# A nanobody against a Xanthomonas DUF4148 protein

The target is a DUF4148 domain-containing protein from Xanthomonas, possibly a single domain of it: MKKTLMFMTFATCIGVFAGMSSVNVALAQQRASHAPDPLHAKVLARYEAINASLAEARKAGKLSNAQAAEIEKKLSWVRTDSATRAKQQGFVSAGESASYNRTLDEAEQTIRRGTSGSKH

The binder is a nanobody, starting from this sequence: EVQLVESGGGLVQAGGSLRLSCAASGFTISNYDMDWYRQAPGKQRVVVASIFVNGITMYSNSVKGRFTISRDNAKNTVYLQMNSLKPEDTAVYYCAAVPQTVGSSGPPYWGQGTQVTVSS

Folding the sequences together gives this model.
């Protein structure tokens, strides 16, 4: 993977992935912290990163159809419910954000288990 | 033991004001995002206002300009100042504390609620 973004990460390339997923998460979270509704924007940024990781893991054959469906259901709920709450209320609350983040943690854990345990 | 206790509710005429308090014990609110929710009879609990660890405040569209959320870390207490009260504001008001952890969030702590009744 050629790293046209490598020079942006010179000082941080020691621990930073030269890929699209890790850099995209950092950039998206930085933008989210300046948004008018920062908790909603951060949840959406995290959703996008996990959705990209799901696509990568599926292409690599690392996830069963049941695992992928489980993750997709969680991601769909986070996106749809957060959009509904933001529209109705004008923002996403701290408690709502915590619920979305717990759901995203579960999705991330399922992806990690598939990608780290699949060589058995 | 972690506890949140709401107080300051009561009966008030439309156009009046109330100040709700949410006193925390067993933890320090300075590390928590704090929400106020309300639940009207027969309705779902909805967010009213949030105050984040970084000091940013957010309000639902129905209370913007009338309600003010604040915190006093020295007293370990969150407040909701409610001005220009309307009969539609009649509800049980709940305080919630959301732990701040990166990429992972525990469930919120909830108070028992305090009744606010606004008569026309």
């Amino acid at each position: 993977m050629k790293k046209t973004l490598m020079f942006m990460t010179f000082a941080t390339c020691i621990g930073v992935f030269a890929g699209m997923s890790s850099v995209n998460v950092a950039l998206a979270q930085q933008r989210a912290s300046h948004a008018p509704d920062p908790l909603h924007a951060k949840v959406l940024a995290r959703y996008e990163a996990i959705n990209a990781s799901l696509a990568e893991a599926r292409k690599a054959g690392k996830l069963s159809n049941a695992q992928a469906a489980e993750i997709e259901k969680k991601l769909s709920w986070v996106r749809t419910d957060s959009a509904t709450r933001a529209k109705q209320q004008g923002f996403v609350s701290a408690g709502e954000s915590a619920s979305y983040n717990r759901t995203l943690d579960e999705a991330e854990q399922t992806i990690r288990r598939g990608t780290s345990g699949s060589k058995h | 033991e972690v506890q949140l206790v709401e107080s300051g509710g009561g009966l008030v005429q439309a156009g009046g004001s109330l100040r709700l308090s949410c006193a925390a014990s067993g933890f320090t609110i300075s590390n928590y995002d704090m929400d106020w929710y309300r639940q009207a009879p027969g309705k779902q609990r909805v967010v009213v206002a949030s105050i984040f660890v970084n000091g940013i405040t957010m309000y639902s569209n129905s209370v913007k300009g009338r309600f003010t959320i604040s915190r006093d870390n020295a007293k370990n207490t969150v407040y909701l100042q409610m001005n220009s009260l309307k009969p539609e504001d009649t509800a049980v008001y709940y305080c919630a504390a959301v732990p701040q952890t990166v990429g992972s969030s525990g469930p919120p702590y909830w108070g028992q609620g305090t009744q606010v009744t606004v008569s026309s």

The site joins the target's Pro38 and Leu39 with a loop bearing Phe91 and a helix carrying Ala94, Gly95, Ala98 and Arg102. Numbering is sequential along each chain and follows no antibody scheme. All structures and binding effects here are computed, not measured. Each round applies its swaps to the best binder so far, the template, and is compared with it.

## CDR2 and the base of CDR3

Round 1 swaps Ser50 to Leu, Phe52 to Trp and Val98 to His, and the variant is predicted to be strongly affinity-lowering. All three original residues lie against or near target Ala94. The replacements are larger and may crowd it, but the variant cannot be placed reliably.

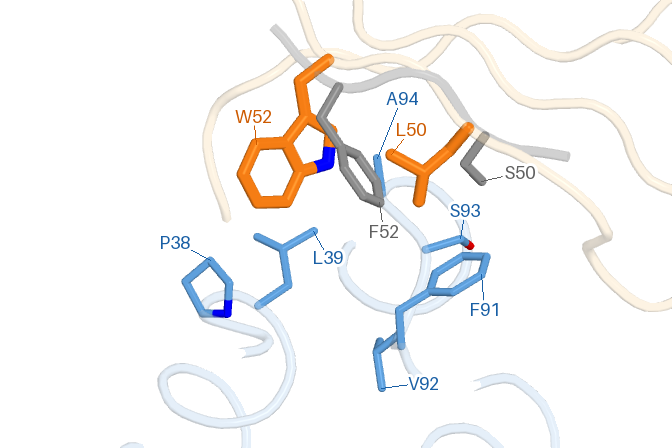
Phe52 to Trp and Ser50 to Leu near target Leu39, Phe91 and Ala94, with old side chains gray, new ones orange and target residues blue. These views use one predicted model apiece and draw its polar contacts as dashes; the text counts only contacts that most of the models share.

In round 2, the prediction is that Met58 to Gly and Val98 to Ile make the binder far better at holding the target. Ile98 keeps valine's contacts with target Ala94 and Gly95 while offering more nonpolar surface. Met58 rested against target Asp37 and Phe91; glycine only grazes Leu39 and Phe91, and binder Ser60 now reaches that ring, perhaps because there is room. Binder Tyr37 loses its hydrogen bond to target Ser93, while the Gly103 backbone gains one to target Asp105. Both swaps enter the template.

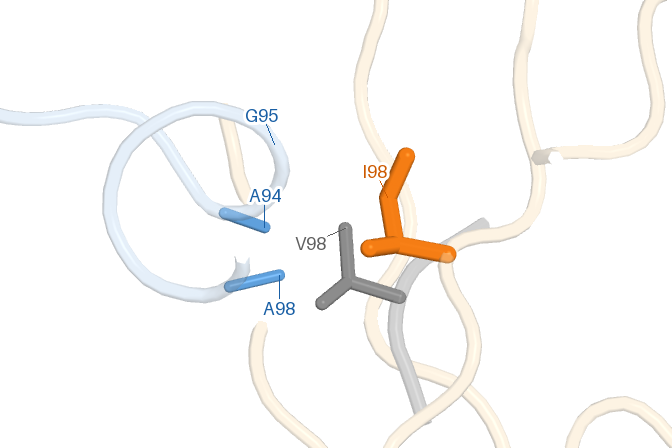
Val98 to Ile beside target Ala94, Gly95 and Ala98.

With Gly58 to Met and Ser104 to Gly in round 3, the binder's modelled hold is weaker. Methionine returns to target Asp37 and Phe91, the binder's Tyr37 bond reappears, and its Ser60 contact goes. Gly104 merely brushes target Arg102, so bulk at 58 is the likelier cause.

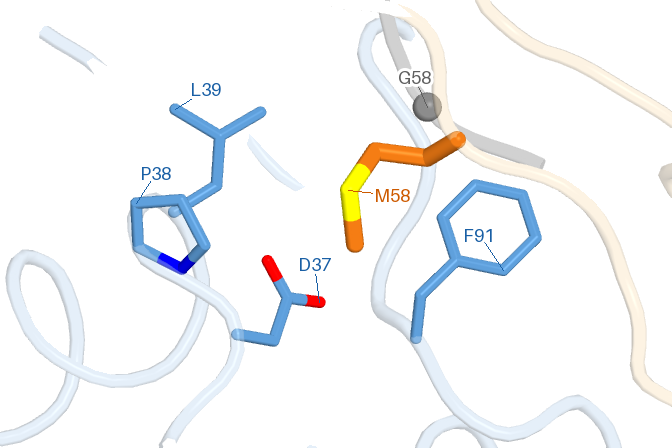
Gly58 to Met beside target Asp37 and Phe91.

## CDR3 along the helix

Round 4, Pro99 to Ser, Val102 to Ser and Gly103 to Ser, is computed to be affinity-enhancing. Binder positions 102 and 103 give up target Asp105, and Ser102 settles against target Arg102. Ser99, like the proline, just skims target Ala98. Small polar residues may suit this charged stretch, though no single swap can be credited. All three are carried forward.

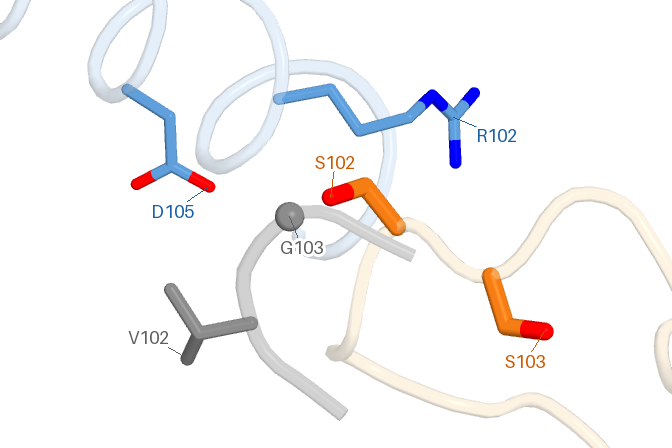
Val102 to Ser and Gly103 to Ser near target Arg102 and Asp105, with the old binder laid onto the new pose.

## Around target Phe91 and Ala94

According to the prediction, round 5's Gly58 to Ala and Gln100 to Thr make the binder far worse at holding the target. Position 100 has no steady contact either way, but Ala58 meets target Phe91 and the binder shifts. Its Ser60 and Ser102 contacts vanish, as does a hydrogen bond from Ser50 to the target's Ala94 backbone, although its Tyr37 and Ser104 gain bonds. Even a methyl group may be too much at 58.

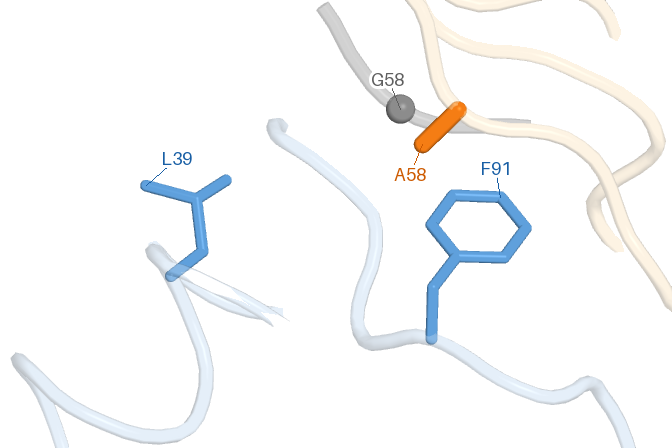
Gly58 to Ala beside target Leu39 and Phe91.

In round 6's variant, Phe52 to Trp with Tyr59 to Ile, the expected hold is weaker. Tryptophan keeps target Leu39 and Ala94 and adds Ser93, while position 59 stays at the fringe of the target loop. Binder Ser60 and Ser102 lose their contacts, suggesting a local gain at the expense of the wider fit.

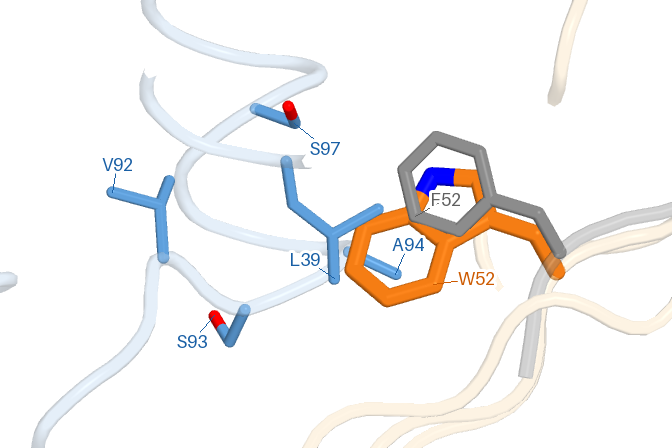
Phe52 to Trp beside target Leu39, Ser93 and Ala94.

Round 7 combines Asp33 to Gly, Phe52 to Leu and Gly58 to Ser, and is predicted to lower affinity sharply. No dependable binding geometry emerges. Removing the CDR1 side chain that met target Ala94 while adding one beside target Phe91 may unsettle both patches.

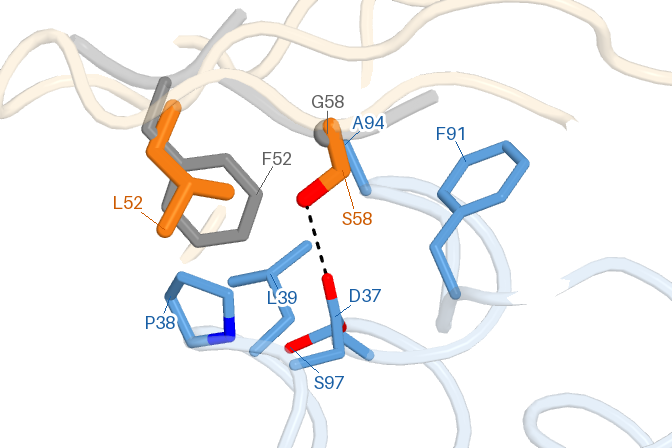
Phe52 to Leu and Gly58 to Ser near target Leu39, Phe91 and Ala94.

In round 8, Asp35 to Asn, Ile98 to Arg and Ser102 to Met leave the modelled binder far worse at holding the target. Its placement becomes uncertain. In the template, Asp35 hydrogen-bonds to the backbone of target Ala94 and Gly95, Ile98 covers the same pair, and Ser102 meets target Arg102. A carboxylate suits the exposed amides at a helix's start, so losing it and adding a positive charge nearby is plausibly costly.

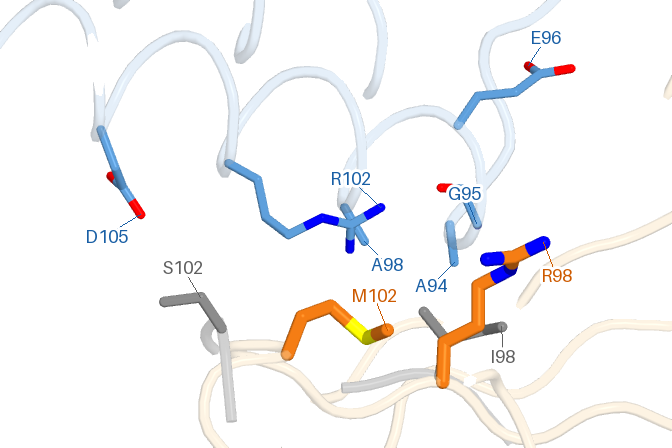
Ile98 to Arg and Ser102 to Met near target Ala94, Gly95 and Arg102, with the variant laid onto the earlier design's pose.

## The Leu39 patch and the helix face

With Ile56 to Leu and Gln100 to Leu in round 9, the predicted hold is essentially unchanged, and the template stays. Leucine covers target Pro38 and Leu39 as isoleucine did, and position 100 remains unengaged. Binder Ser102 loses target Arg102, so that contact appears dispensable.

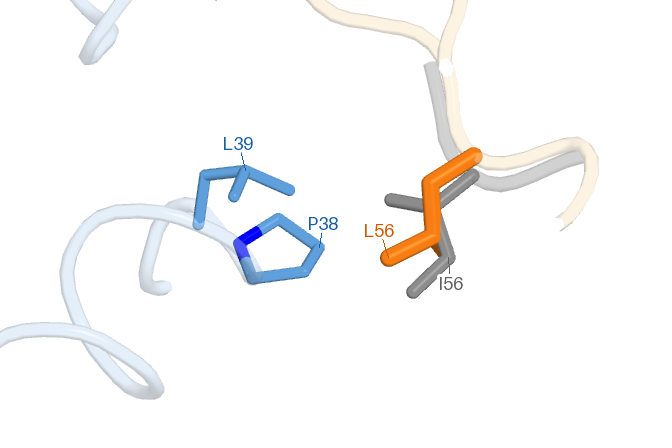
Ile56 to Leu beside target Pro38 and Leu39.

Round 10, Phe52 to Leu with Ile98 to Trp, is computed to be affinity-preserving, and neither swap is kept. Leu52 retains target Leu39 and Ala94. Trp98 extends across target Ala94 and Gly95 to Ala98, while binder Asp33 loses touch with Ala94. These small helix residues seem to leave room for a broad ring.

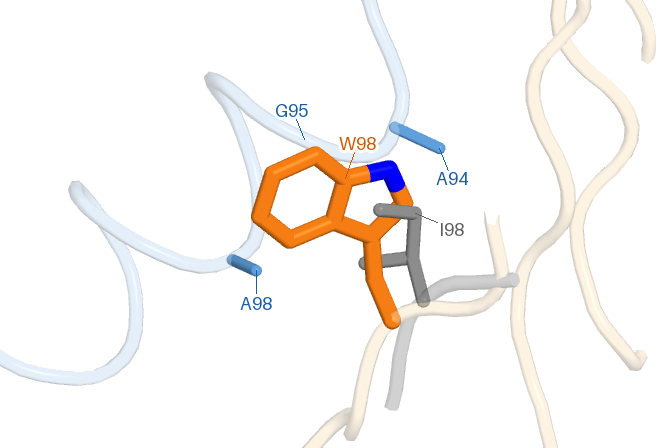
Ile98 to Trp beside target Ala94, Gly95 and Ala98.

Round 11's Asp33 to Glu and Phe52 to Ile are expected to make the binder worse at holding the target. Glu33 still meets target Ala94; Ile52 keeps target Leu39 but leaves Ala94. The longer acid may fit less neatly, but the contacts do not settle the cause.

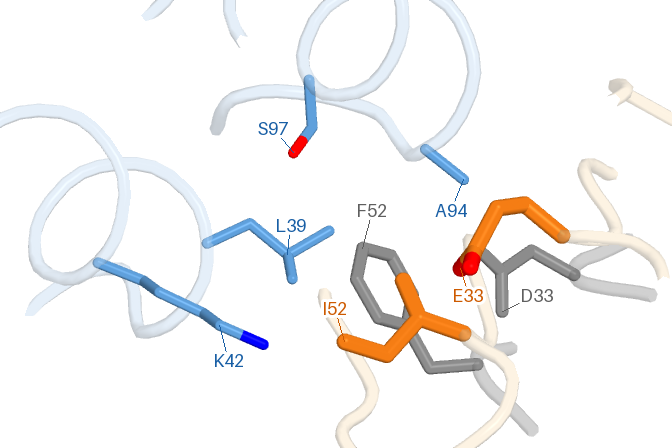
Phe52 to Ile and Asp33 to Glu near target Leu39, Lys42 and Ala94.

Round 12 reverts Gly58 to Met, Ile98 to Val and Ser103 to Gly, and the modelled hold is much weaker. Valine reaches target Ala94 but no longer Gly95, and position 103 stays free. Methionine leans on target Phe91 and the binder shifts, regaining its Tyr37 bond but losing its Ser50 bond and its Ser60 and Ser102 contacts. The echo of round 5 again points to position 58.

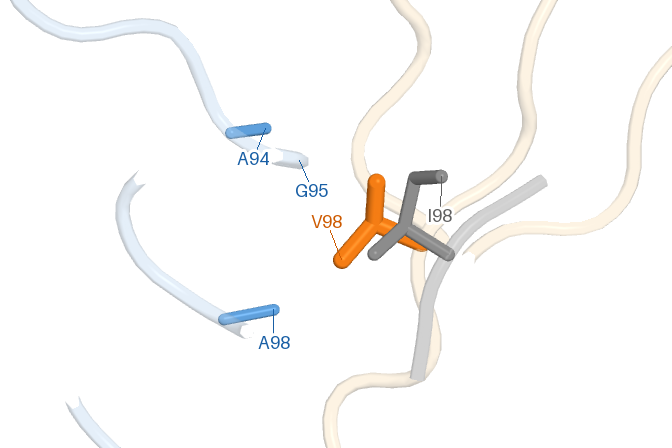
Ile98 to Val beside target Ala94, Gly95 and Ala98.

Round 13, Ile56 to Gly, Gln100 to Gly and Ser102 to Gly, is predicted to be strongly affinity-lowering. Position 56 lets go of target Pro38 and Leu39, position 100 remains out of contact, and Gly102 only skims target Arg102 and its neighbours. Lost hydrophobic cover and floppier loops could both contribute.

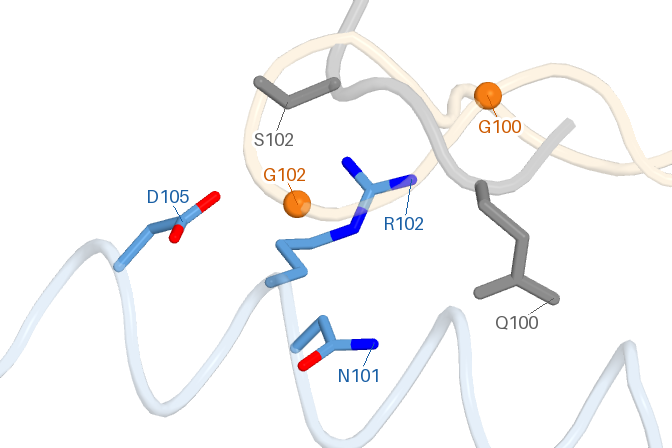
Ser102 to Gly and Gln100 to Gly near target Asn101, Arg102 and Asp105, with the old binder laid onto the new pose.

According to the prediction, Phe52 to Thr and Gly55 to Phe in round 14 make the binder better at holding the target. Thr52 keeps target Leu39 and gives up Ala94, while neither residue at 55 has a steady partner. The contacts do not explain the gain. Both swaps join the template.

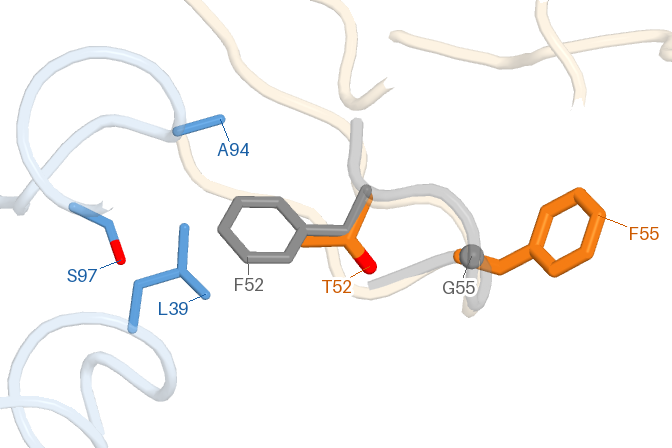
Phe52 to Thr and Gly55 to Phe, with target Leu39, Ala94 and Ser97.

## The start of CDR2

In round 15's variant, Ser50 to Met, Gly58 to Ala and Ser102 to Thr, the computed hold is far weaker. Ser50 nestled against target Ser93 and Ala94 and bonded to the latter's backbone. Methionine adds target Leu39 and Phe91 but forfeits that bond, and Ala58 also presses on Phe91. Binder positions 52, 60 and 102 lose their contacts, which suggests crowding, although its Tyr37 and Val47 make new ones.

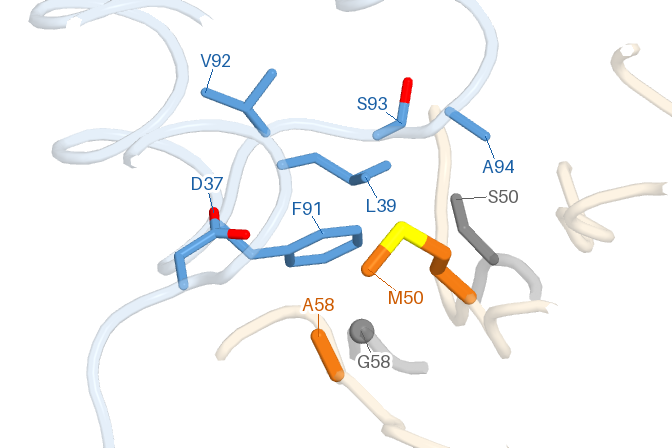
Ser50 to Met and Gly58 to Ala near target Leu39, Phe91 and Ala94.

Round 16, Asp33 to Gly with Ser50 to Gly, is modelled as affinity-lowering. Gly33 scarcely reaches target Ala94, and Gly50, with no hydroxyl for the backbone bond, only brushes target Phe91. Trimming both probably leaves the start of the helix poorly held.

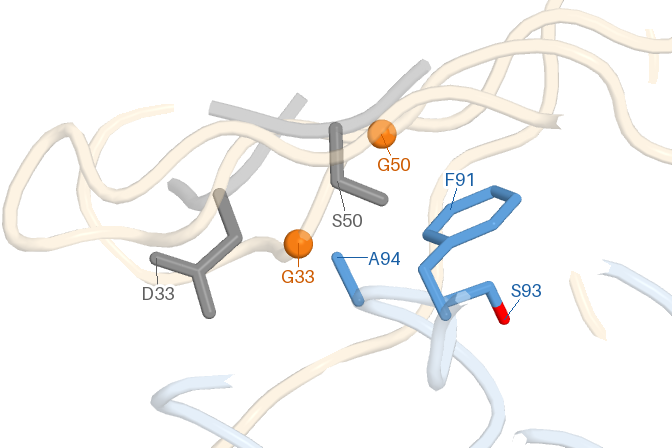
Ser50 to Gly and Asp33 to Gly near target Phe91, Ser93 and Ala94.

In round 17, Ser50 to Val and Ser102 to Tyr are predicted to make the binder far worse at holding the target. Valine touches target Leu39, Phe91 and Ala94 but cannot supply serine's hydrogen bond. Tyr102 meets target Asn101 instead of Arg102. The missing hydroxyl fits every replacement at 50, though none is tested alone.

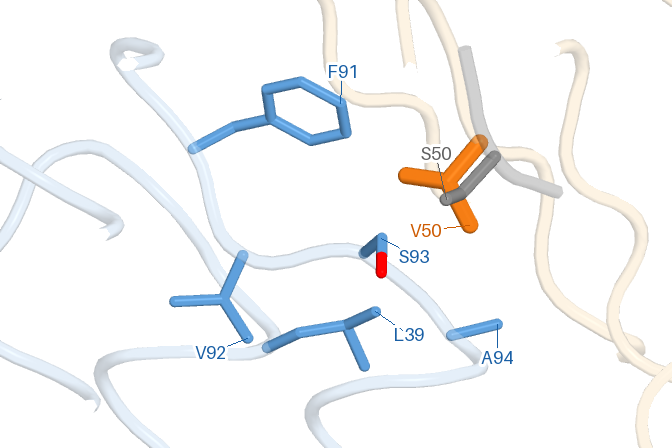
Ser50 to Val beside target Leu39, Phe91 and Ala94.

## The whole interface

The best design is the round 14 template, predicted to bind far better than the start: EVQLVESGGGLVQAGGSLRLSCAASGFTISNYDMDWYRQAPGKQRVVVASITVNFITGYSNSVKGRFTISRDNAKNTVYLQMNSLKPEDTAVYYCAAISQTSSSSGPPYWGQGTQVTVSS

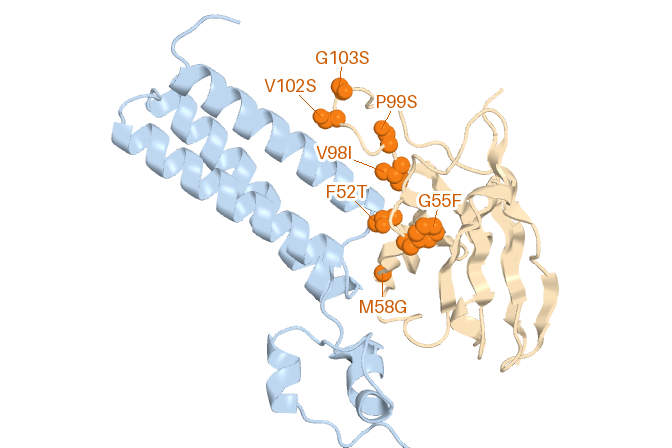
The final complex, with the target pale blue, the binder pale orange and side chains that differ from the start as orange spheres.

The predictions favor a binder that grips the start of the target helix, Ala94 and Gly95. Binder Asp35 and Ser50 supply hydrogen bonds to that backbone, Asp33 sits alongside, and a hydrophobe such as Ile98 covers it. At the target loop they favor Gly58, with Ser60 against target Phe91 and Asn61 bonded backbone to backbone with target Gln89. Position 56 suits isoleucine or leucine against target Pro38. Thr52 with Phe55, and serines at 99, 102 and 103, are favored as groups.

Because the swaps come in combinations, the cautions are inferences: avoid a side chain at binder position 58, loss of the hydroxyl at 50, tryptophan at 52, glycine at 33 or 56, and histidine or arginine at 98. Added contacts alone do not ensure a stronger predicted hold.